Mutational analysis of a minibinder against HpnM

The starting design was a 63-residue helical minibinder set against HpnM, a hopanoid biosynthesis associated membrane protein from Acidithiobacillus. All structures and effects described here were predicted by computation, not measured.

Target sequence: MIVRERYIKVIILTATCGLISLGSAGAWAAGLATQTSALSTNQVSTPEQVISDLNTALIQSMRTGPSGTYEQRFHILYPVIRSAFNFPLISQMTLGSGWNSLNISQQNQFVQVLTKYSAANYASHFDHYAGQKFTLSPPKMAAGGDVIITSVLISHDGAKNQFAYILRKSDGQWQILNVSTDGVSNMAIEKSEFTGALKKVGFDTLMEQLKAHTANLAQSHT

Starting binder sequence: SWWSRRLRRIYKKIREYLKKKAKSGEDIDEAVEEFIEDGNIDPDDPEALELLEDAVEEYLMMN

Modelled complex:
Amino acid sequence: MIVRERYIKVIILTATCGLISLGSAGAWAAGLATQTSALSTNQVSTPEQVISDLNTALIQSMRTGPSGTYEQRFHILYPVIRSAFNFPLISQMTLGSGWNSLNISQQNQFVQVLTKYSAANYASHFDHYAGQKFTLSPPKMAAGGDVIITSVLISHDGAKNQFAYILRKSDGQWQILNVSTDGVSNMAIEKSEFTGALKKVGFDTLMEQLKAHTANLAQSHT
Amino acid sequence: SWWSRRLRRIYKKIREYLKKKAKSGEDIDEAVEEFIEDGNIDPDDPEALELLEDAVEEYLMMN
């Protein structure tokens, strides 16, 4: 089966947009069964702790509320997202065979740009708290020692959005390789979009498109 | 963007099909061939074919 390559806007953008819709789906009742399992340590994290830390940061971002700015949310989220996700490996996976066509400088640039774009997506969309809460599943083992954790964001009115994380241990640290939002793999969408764009418009144009979308997220929720 | 919604819709269609065929015990390679032959995916659409391959691989990893 031959896969034809096309570039399309990133699932990271659409995944976080769906989460924003959760925030608008209803008012929260009080009774939070919260995912406030704070880190038990700063340095050694289980897969559950990695996702719990991310969820804590997402709630913190949402709690900046109407008086908060995008820059405040980005400041909260960027370090957590940069640490929680293995962006070097994600970059390699989303560019497929095109990764090997890049020199080291281009590879480093793509990692940096994708990291900022991903954090911008979260900062743009996790901007309103209405009592939402996250659940966290027990870890499920996947092939090759990877771990799957499912987290559900529950709105007051009972609406749910599911995030399925695949984590891999690298250099003693668990990091996220993929998020599936409501059954749609971010990695699969990104790979289709980025490999297509790399072939169709080339690396420099792909970088400009990602930077432009990052700038648009900072300015509005487009 | 709106065109990201197209890829999401295709991915969901593939995933639901694979779940259905797994329930019936059909071989996954046969299920994929049928999916294409039935016109569920344009064989000249490289984005859709890549999604199909990735969805199959991910399904097998998750199950």

Binder helices 1 and 3 lay along target residues G183 to T195, a loop running into a helix. From helix 1, L7 packed on the target's S192 and E193, while Y11, K12 and R15 covered the loop. Helix 3 placed L51 on the target's A188 and I189, and offered the acidic E50, D54 and E58 to nearby polar groups. Each mutant was compared with its parent, the best design up to that point.

1. R8K+Y11H+D44K. Binder R8 had grazed the target's V184, N186 and I189, Y11 had packed on V184, S185 and A188, and D44 had no steady partner. Carrying these mutations, the binder was predicted to attach less firmly. It could not be placed reliably, and no single mutation could be blamed.

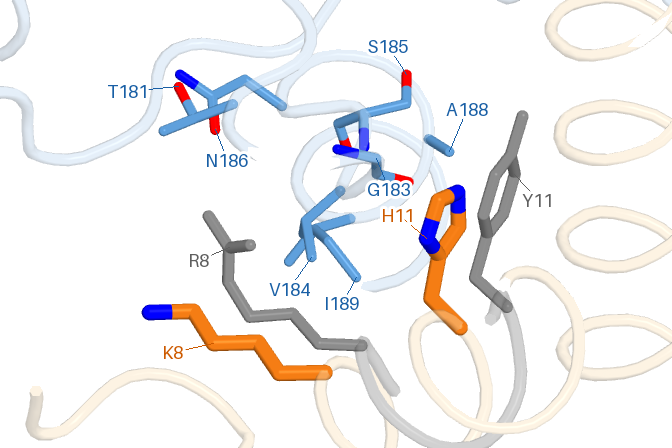
Y11H and R8K near target V184, S185, A188 and I189, with old side chains gray, new ones orange and target residues blue. Only one of the repeated predictions is pictured each time, with dashes for its possible hydrogen bonds; the text goes by what most predictions agree on, which may be fewer bonds.

2. K12E+L51M. Binder K12 had rested on the target's V184, and L51 on A188 and I189. Relative to the parent, the pair seemed to disfavor complex formation in the model. No dependable pose emerged. Either the charge reversal or the swap of branched leucine for flexible methionine on a hydrophobic patch could have been responsible.

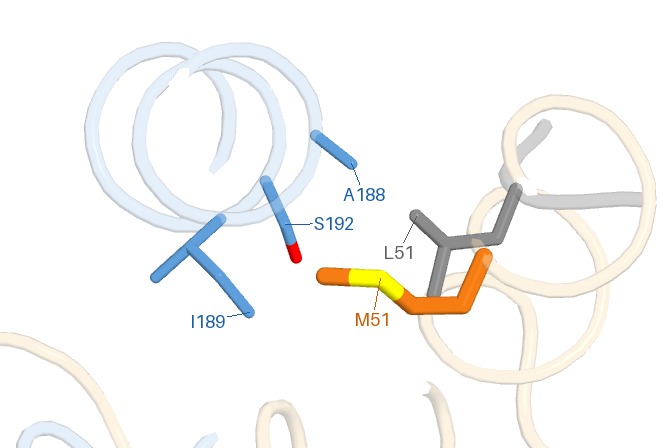
L51M near target A188, I189 and S192.

3. L49A+E53R. Neither helix 3 residue had steadily touched the target. The mutant was expected to bind about as before, and the parent was kept. The new side chains also found no partner, consistent with positions outside the interface, although the pose shifted and binder L51 left the target's I189.

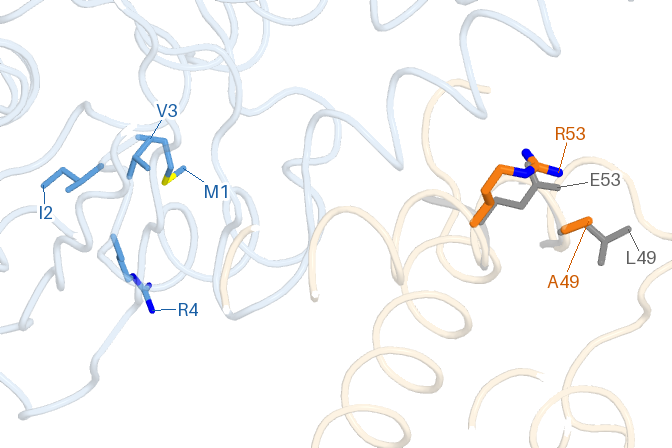
E53R and L49A with target M1, I2, V3 and R4.

4. Y11H. The binder's tyrosine had covered the target's V184, S185 and A188. With histidine there, attachment was predicted to be less firm. The binding position became uncertain, perhaps because the smaller, more polar ring covered this patch less well in this parent.

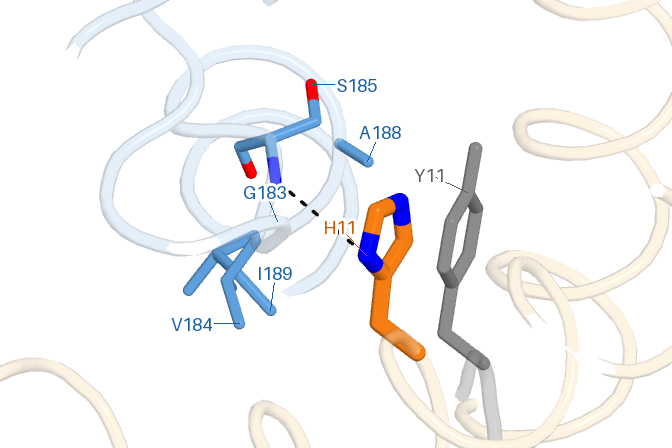
Y11H near target V184, S185 and A188.

5. W3K+E47Q+E50V. Binder W3 had packed on the target's E193, E47 had brushed S192, and E50 had packed on K191 and hydrogen-bonded to T195. Together the mutations were computed to favor complex formation, and the mutant became the parent. In a shifted pose, V50 packed on the target's K191 and S192, the Q47 backbone hydrogen-bonded to S192, and K3 only skimmed E193. Binder E53 and E57 reached the target's T14 and A15, while S4 and E58 lost their hydrogen bonds. Shedding acidic groups near the target's E193 may have helped, but the mutations were not separated.

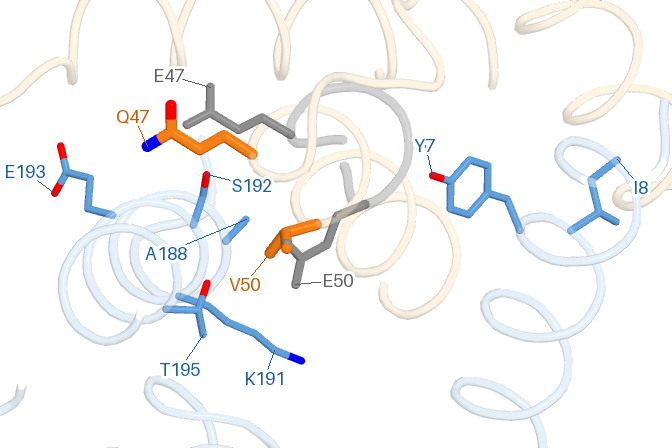
E50V and E47Q near target K191, S192, E193 and T195.

6. Y11H. In the new parent, binder Y11 still lay on the target's V184, S185 and A188. The mutant was predicted to bind less readily. H11 kept those contacts, added I189 and hydrogen-bonded to the S185 backbone. However, binder R15 left the target's G183, and binder D54 lost its salt bridge to K191, so the local gain may have been offset elsewhere.

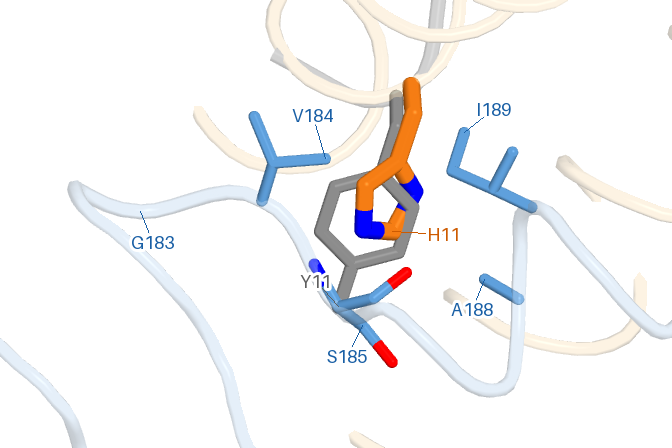
Y11H with target G183, V184, S185, A188 and I189.

7. E58V. Binder E58 had by now only a faint contact with the target's S180 and S185. Carrying valine, the binder was expected to attach more firmly, and the mutation was retained. V58 had no steady partner itself. Binder D54 traded its salt bridge with the target's K191 for a hydrogen bond to S185, and the binder's M62 backbone bonded to K140. The gain plausibly came from removing a poorly paired charge, which is costly to shield from water.

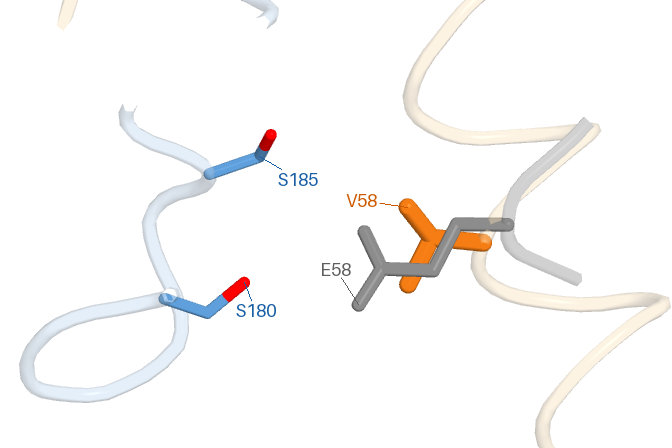
E58V near target S180 and S185.

8. S4R+Y11H+D44N. Binder S4 had grazed the target's E193, Y11 had covered V184, S185 and A188, and D44 had been unengaged. Relative to the parent, the set strongly disfavored the modelled complex. Without a credible pose, there were no contacts to explain the loss.

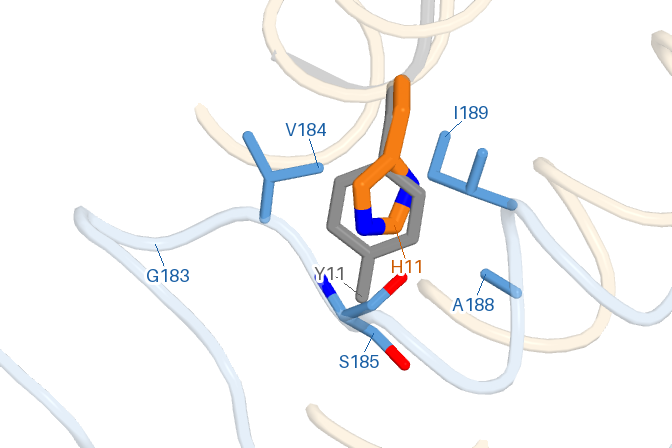
Y11H near target V184, S185 and A188, with the mutant laid onto the parent's pose.

9. Y11H. The tyrosine on the target's V184, S185 and A188 was replaced alone, now in the parent bearing V58. The mutant was predicted to bind far less readily. Its placement was again unreliable, suggesting that this mutation could have sufficed for the loss in mutant 8.

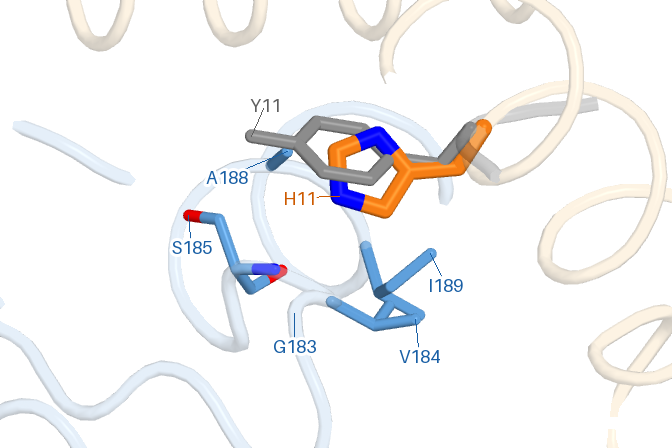
Y11H beside target residues G183 to S185, with the mutant superposed on the parent's pose.

10. S4V+D54N+M62L. Binder S4 had brushed the target's E193, D54 had bonded to S185 and packed on A188, and M62 had packed on I148 with its backbone bonded to K140. The binder was expected to attach much less firmly. The pose moved, and V4 reached the target's I189. N54 and L62 kept the packing but neither hydrogen bond, which may have loosened helix 3.

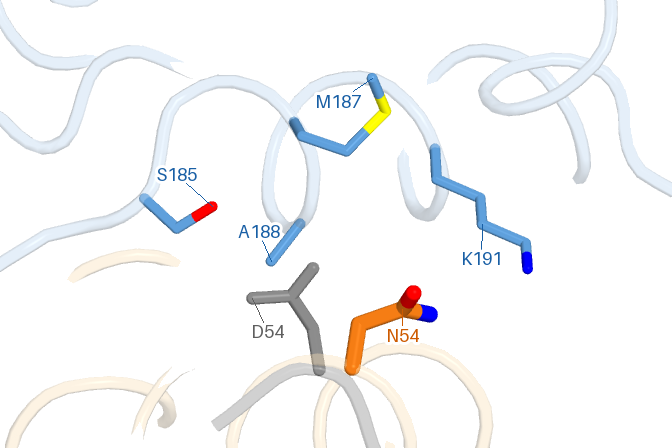
D54N near target S185, M187, A188 and K191.

11. L7F+Y11G+R15G. These helix 1 residues had packed, respectively, on the target's E193, its V184, S185 and A188 patch, and G183. The combination was computed to disfavor complex formation heavily. No trustworthy arrangement was found. Glycine removes packing surface and tends to destabilize helices, a likely cost, although bulkier F7 may also have contributed.

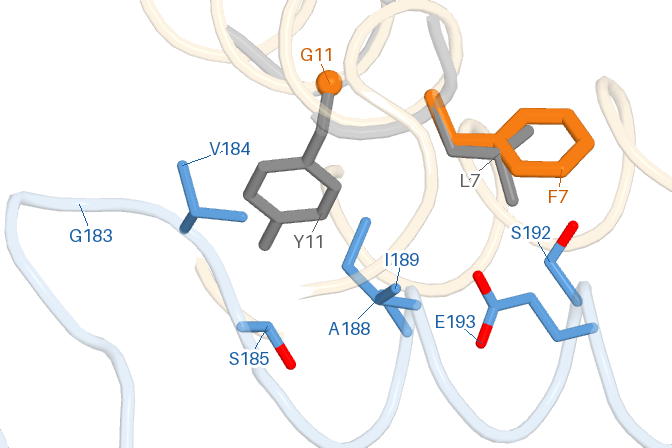
Y11G and L7F near target V184, S185, A188 and E193, with the mutant laid onto the parent's pose.

12. S4R+R8I+Y11H. Binder S4 had skimmed the target's E193, R8 had packed on V184 and I189, and Y11 on V184, S185 and A188. The mutant was predicted to bind far less readily. R4 formed a salt bridge with the target's E193, I8 preserved the arginine's packing, and H11 bonded to the S185 backbone but left A188. As the pose shifted, binder W2, D54 and M61 lost contacts with the target's Q209, S185 and I166, respectively. These losses apparently outweighed the new bonds.

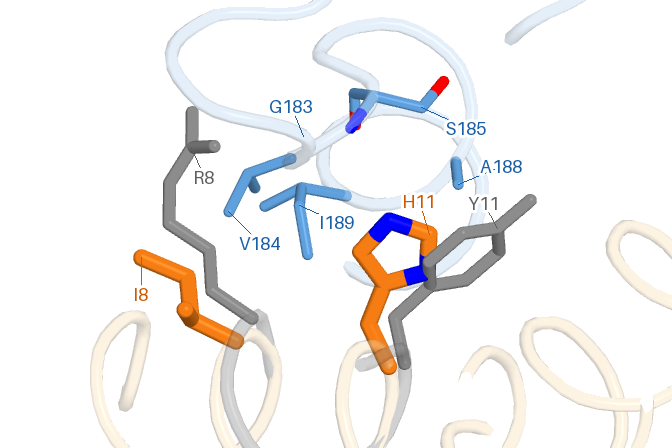
Y11H and R8I near target V184, S185 and I189, with the parent laid onto the mutant's pose.

13. Y11F+K20E. Binder Y11 had occupied its usual patch on the target's V184, S185 and A188, while K20 had no steady contact. Attachment was expected to be much less firm. F11 kept the same partners and E20 found none. The binder shifted, gaining contacts with the target's R6, Y7 and V10, but binder W2 left L210 and D54 lost its bond to S185. The displacement may have been more costly than any local change.

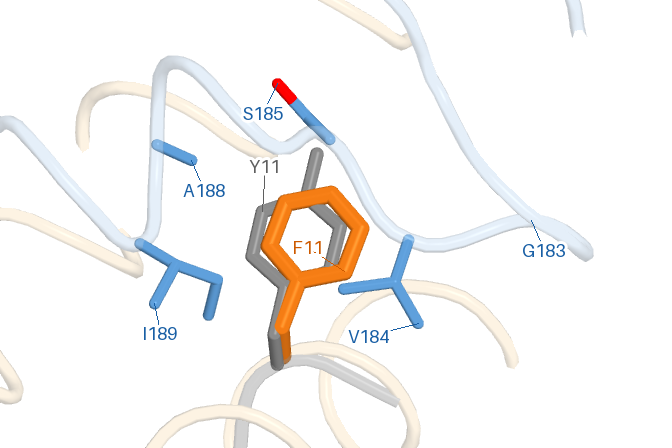
Y11F near target V184, S185 and A188, with the parent laid onto the mutant's pose.

14. Y11F+Q47E. Binder Y11 had covered the same patch, and Q47 had packed on the target's S192, hydrogen-bonding through both backbone and side chain. Relative to the parent, the pair strongly disfavored the predicted complex. F11 held its contacts, but E47 lost the side-chain bond to the S192 backbone, probably because a carboxylate cannot donate as an amide does. In the shifted pose, binder L51 left the target's S192, and D54 switched from S185 to K191. Phenylalanine featured in both this loss and the previous one, but was never tested alone.

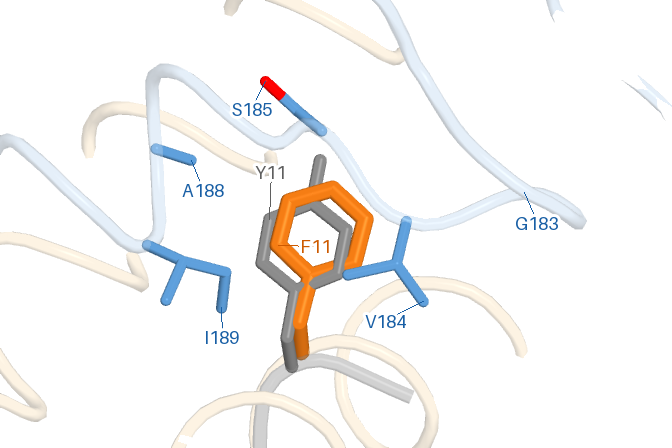
Y11F with target V184, S185, A188 and I189, showing the parent superposed on the mutant's pose.

15. Y11H+D54T. Binder Y11 had packed on the target's V184, S185 and A188, and D54 had bonded to S185 and packed on A188. The mutant was predicted to bind more readily and replaced the parent. H11 packed on the target's V184 and S185 and bonded to the S185 backbone, while T54 packed on M187, A188 and K191. Binder V58 gained contact with the target's S185, and M62 with I166. Because Y11H alone had greatly weakened predicted binding in this parent, D54T made the difference in the presence of histidine. Threonine's methyl group, which aspartate and asparagine lack, may have seated helix 3 more closely. D54T was not tested with tyrosine.

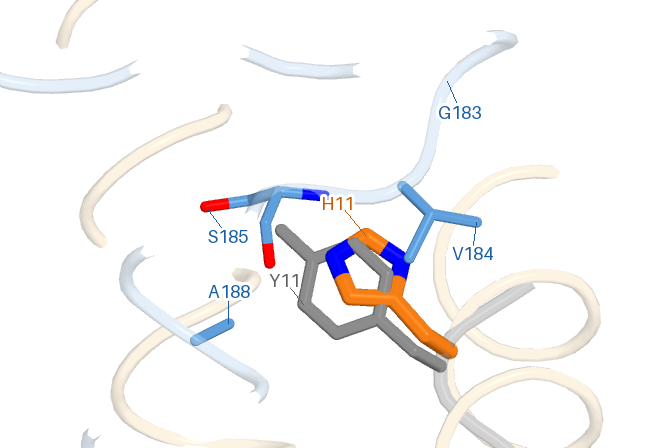
Y11H near target G183, V184, S185 and A188, with the parent laid onto the mutant's pose.

Mutant 15, carrying W3K+Y11H+E47Q+E50V+D54T+E58V, was the best design overall. Its interface was modelled with confidence, and its predicted binding far exceeded that of the starting design.

Final binder sequence: SWKSRRLRRIHKKIREYLKKKAKSGEDIDEAVEEFIEDGNIDPDDPQALVLLETAVEVYLMMN

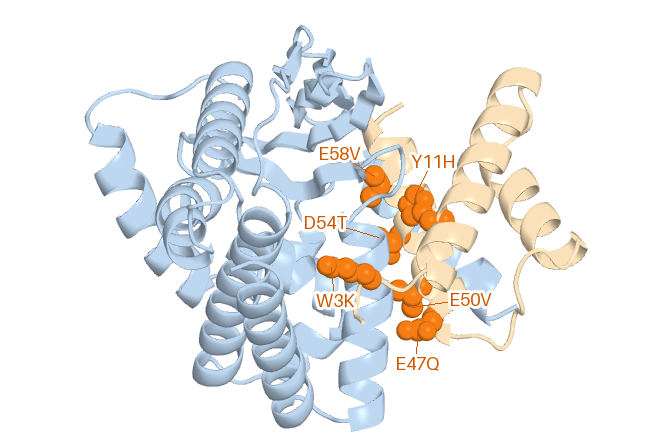
The final complex, with the target pale blue, the binder pale orange and side chains that differ from the start as orange spheres.

The predictions favored an uncharged helix 3 face against target residues S185 to S192: an amide at binder position 47, valine at 50 and 58, leucine at 51 and threonine at 54. Of the mutations here, only E58V was shown to help by itself. Binder M61 and M62 extended this face onto the target's I166 and I148, with a backbone bond to K140. Binder W2, never mutated, packed among the target's F194, A197, L206 and L210 and bonded to H213, a site that appeared suited to a large aromatic ring.

On helix 1, L7, K12 and R15 supplied packing against the target's E193, V184 and G183. Position 11 was best served by a ring with a polar group: tyrosine alongside D54, or histidine together with T54. The predictions argued against histidine there without that partner, glycines along helix 1 and acids at 47 or 58. They also warned against counting on a new salt bridge or hydrogen bond when it came at the expense of established contacts.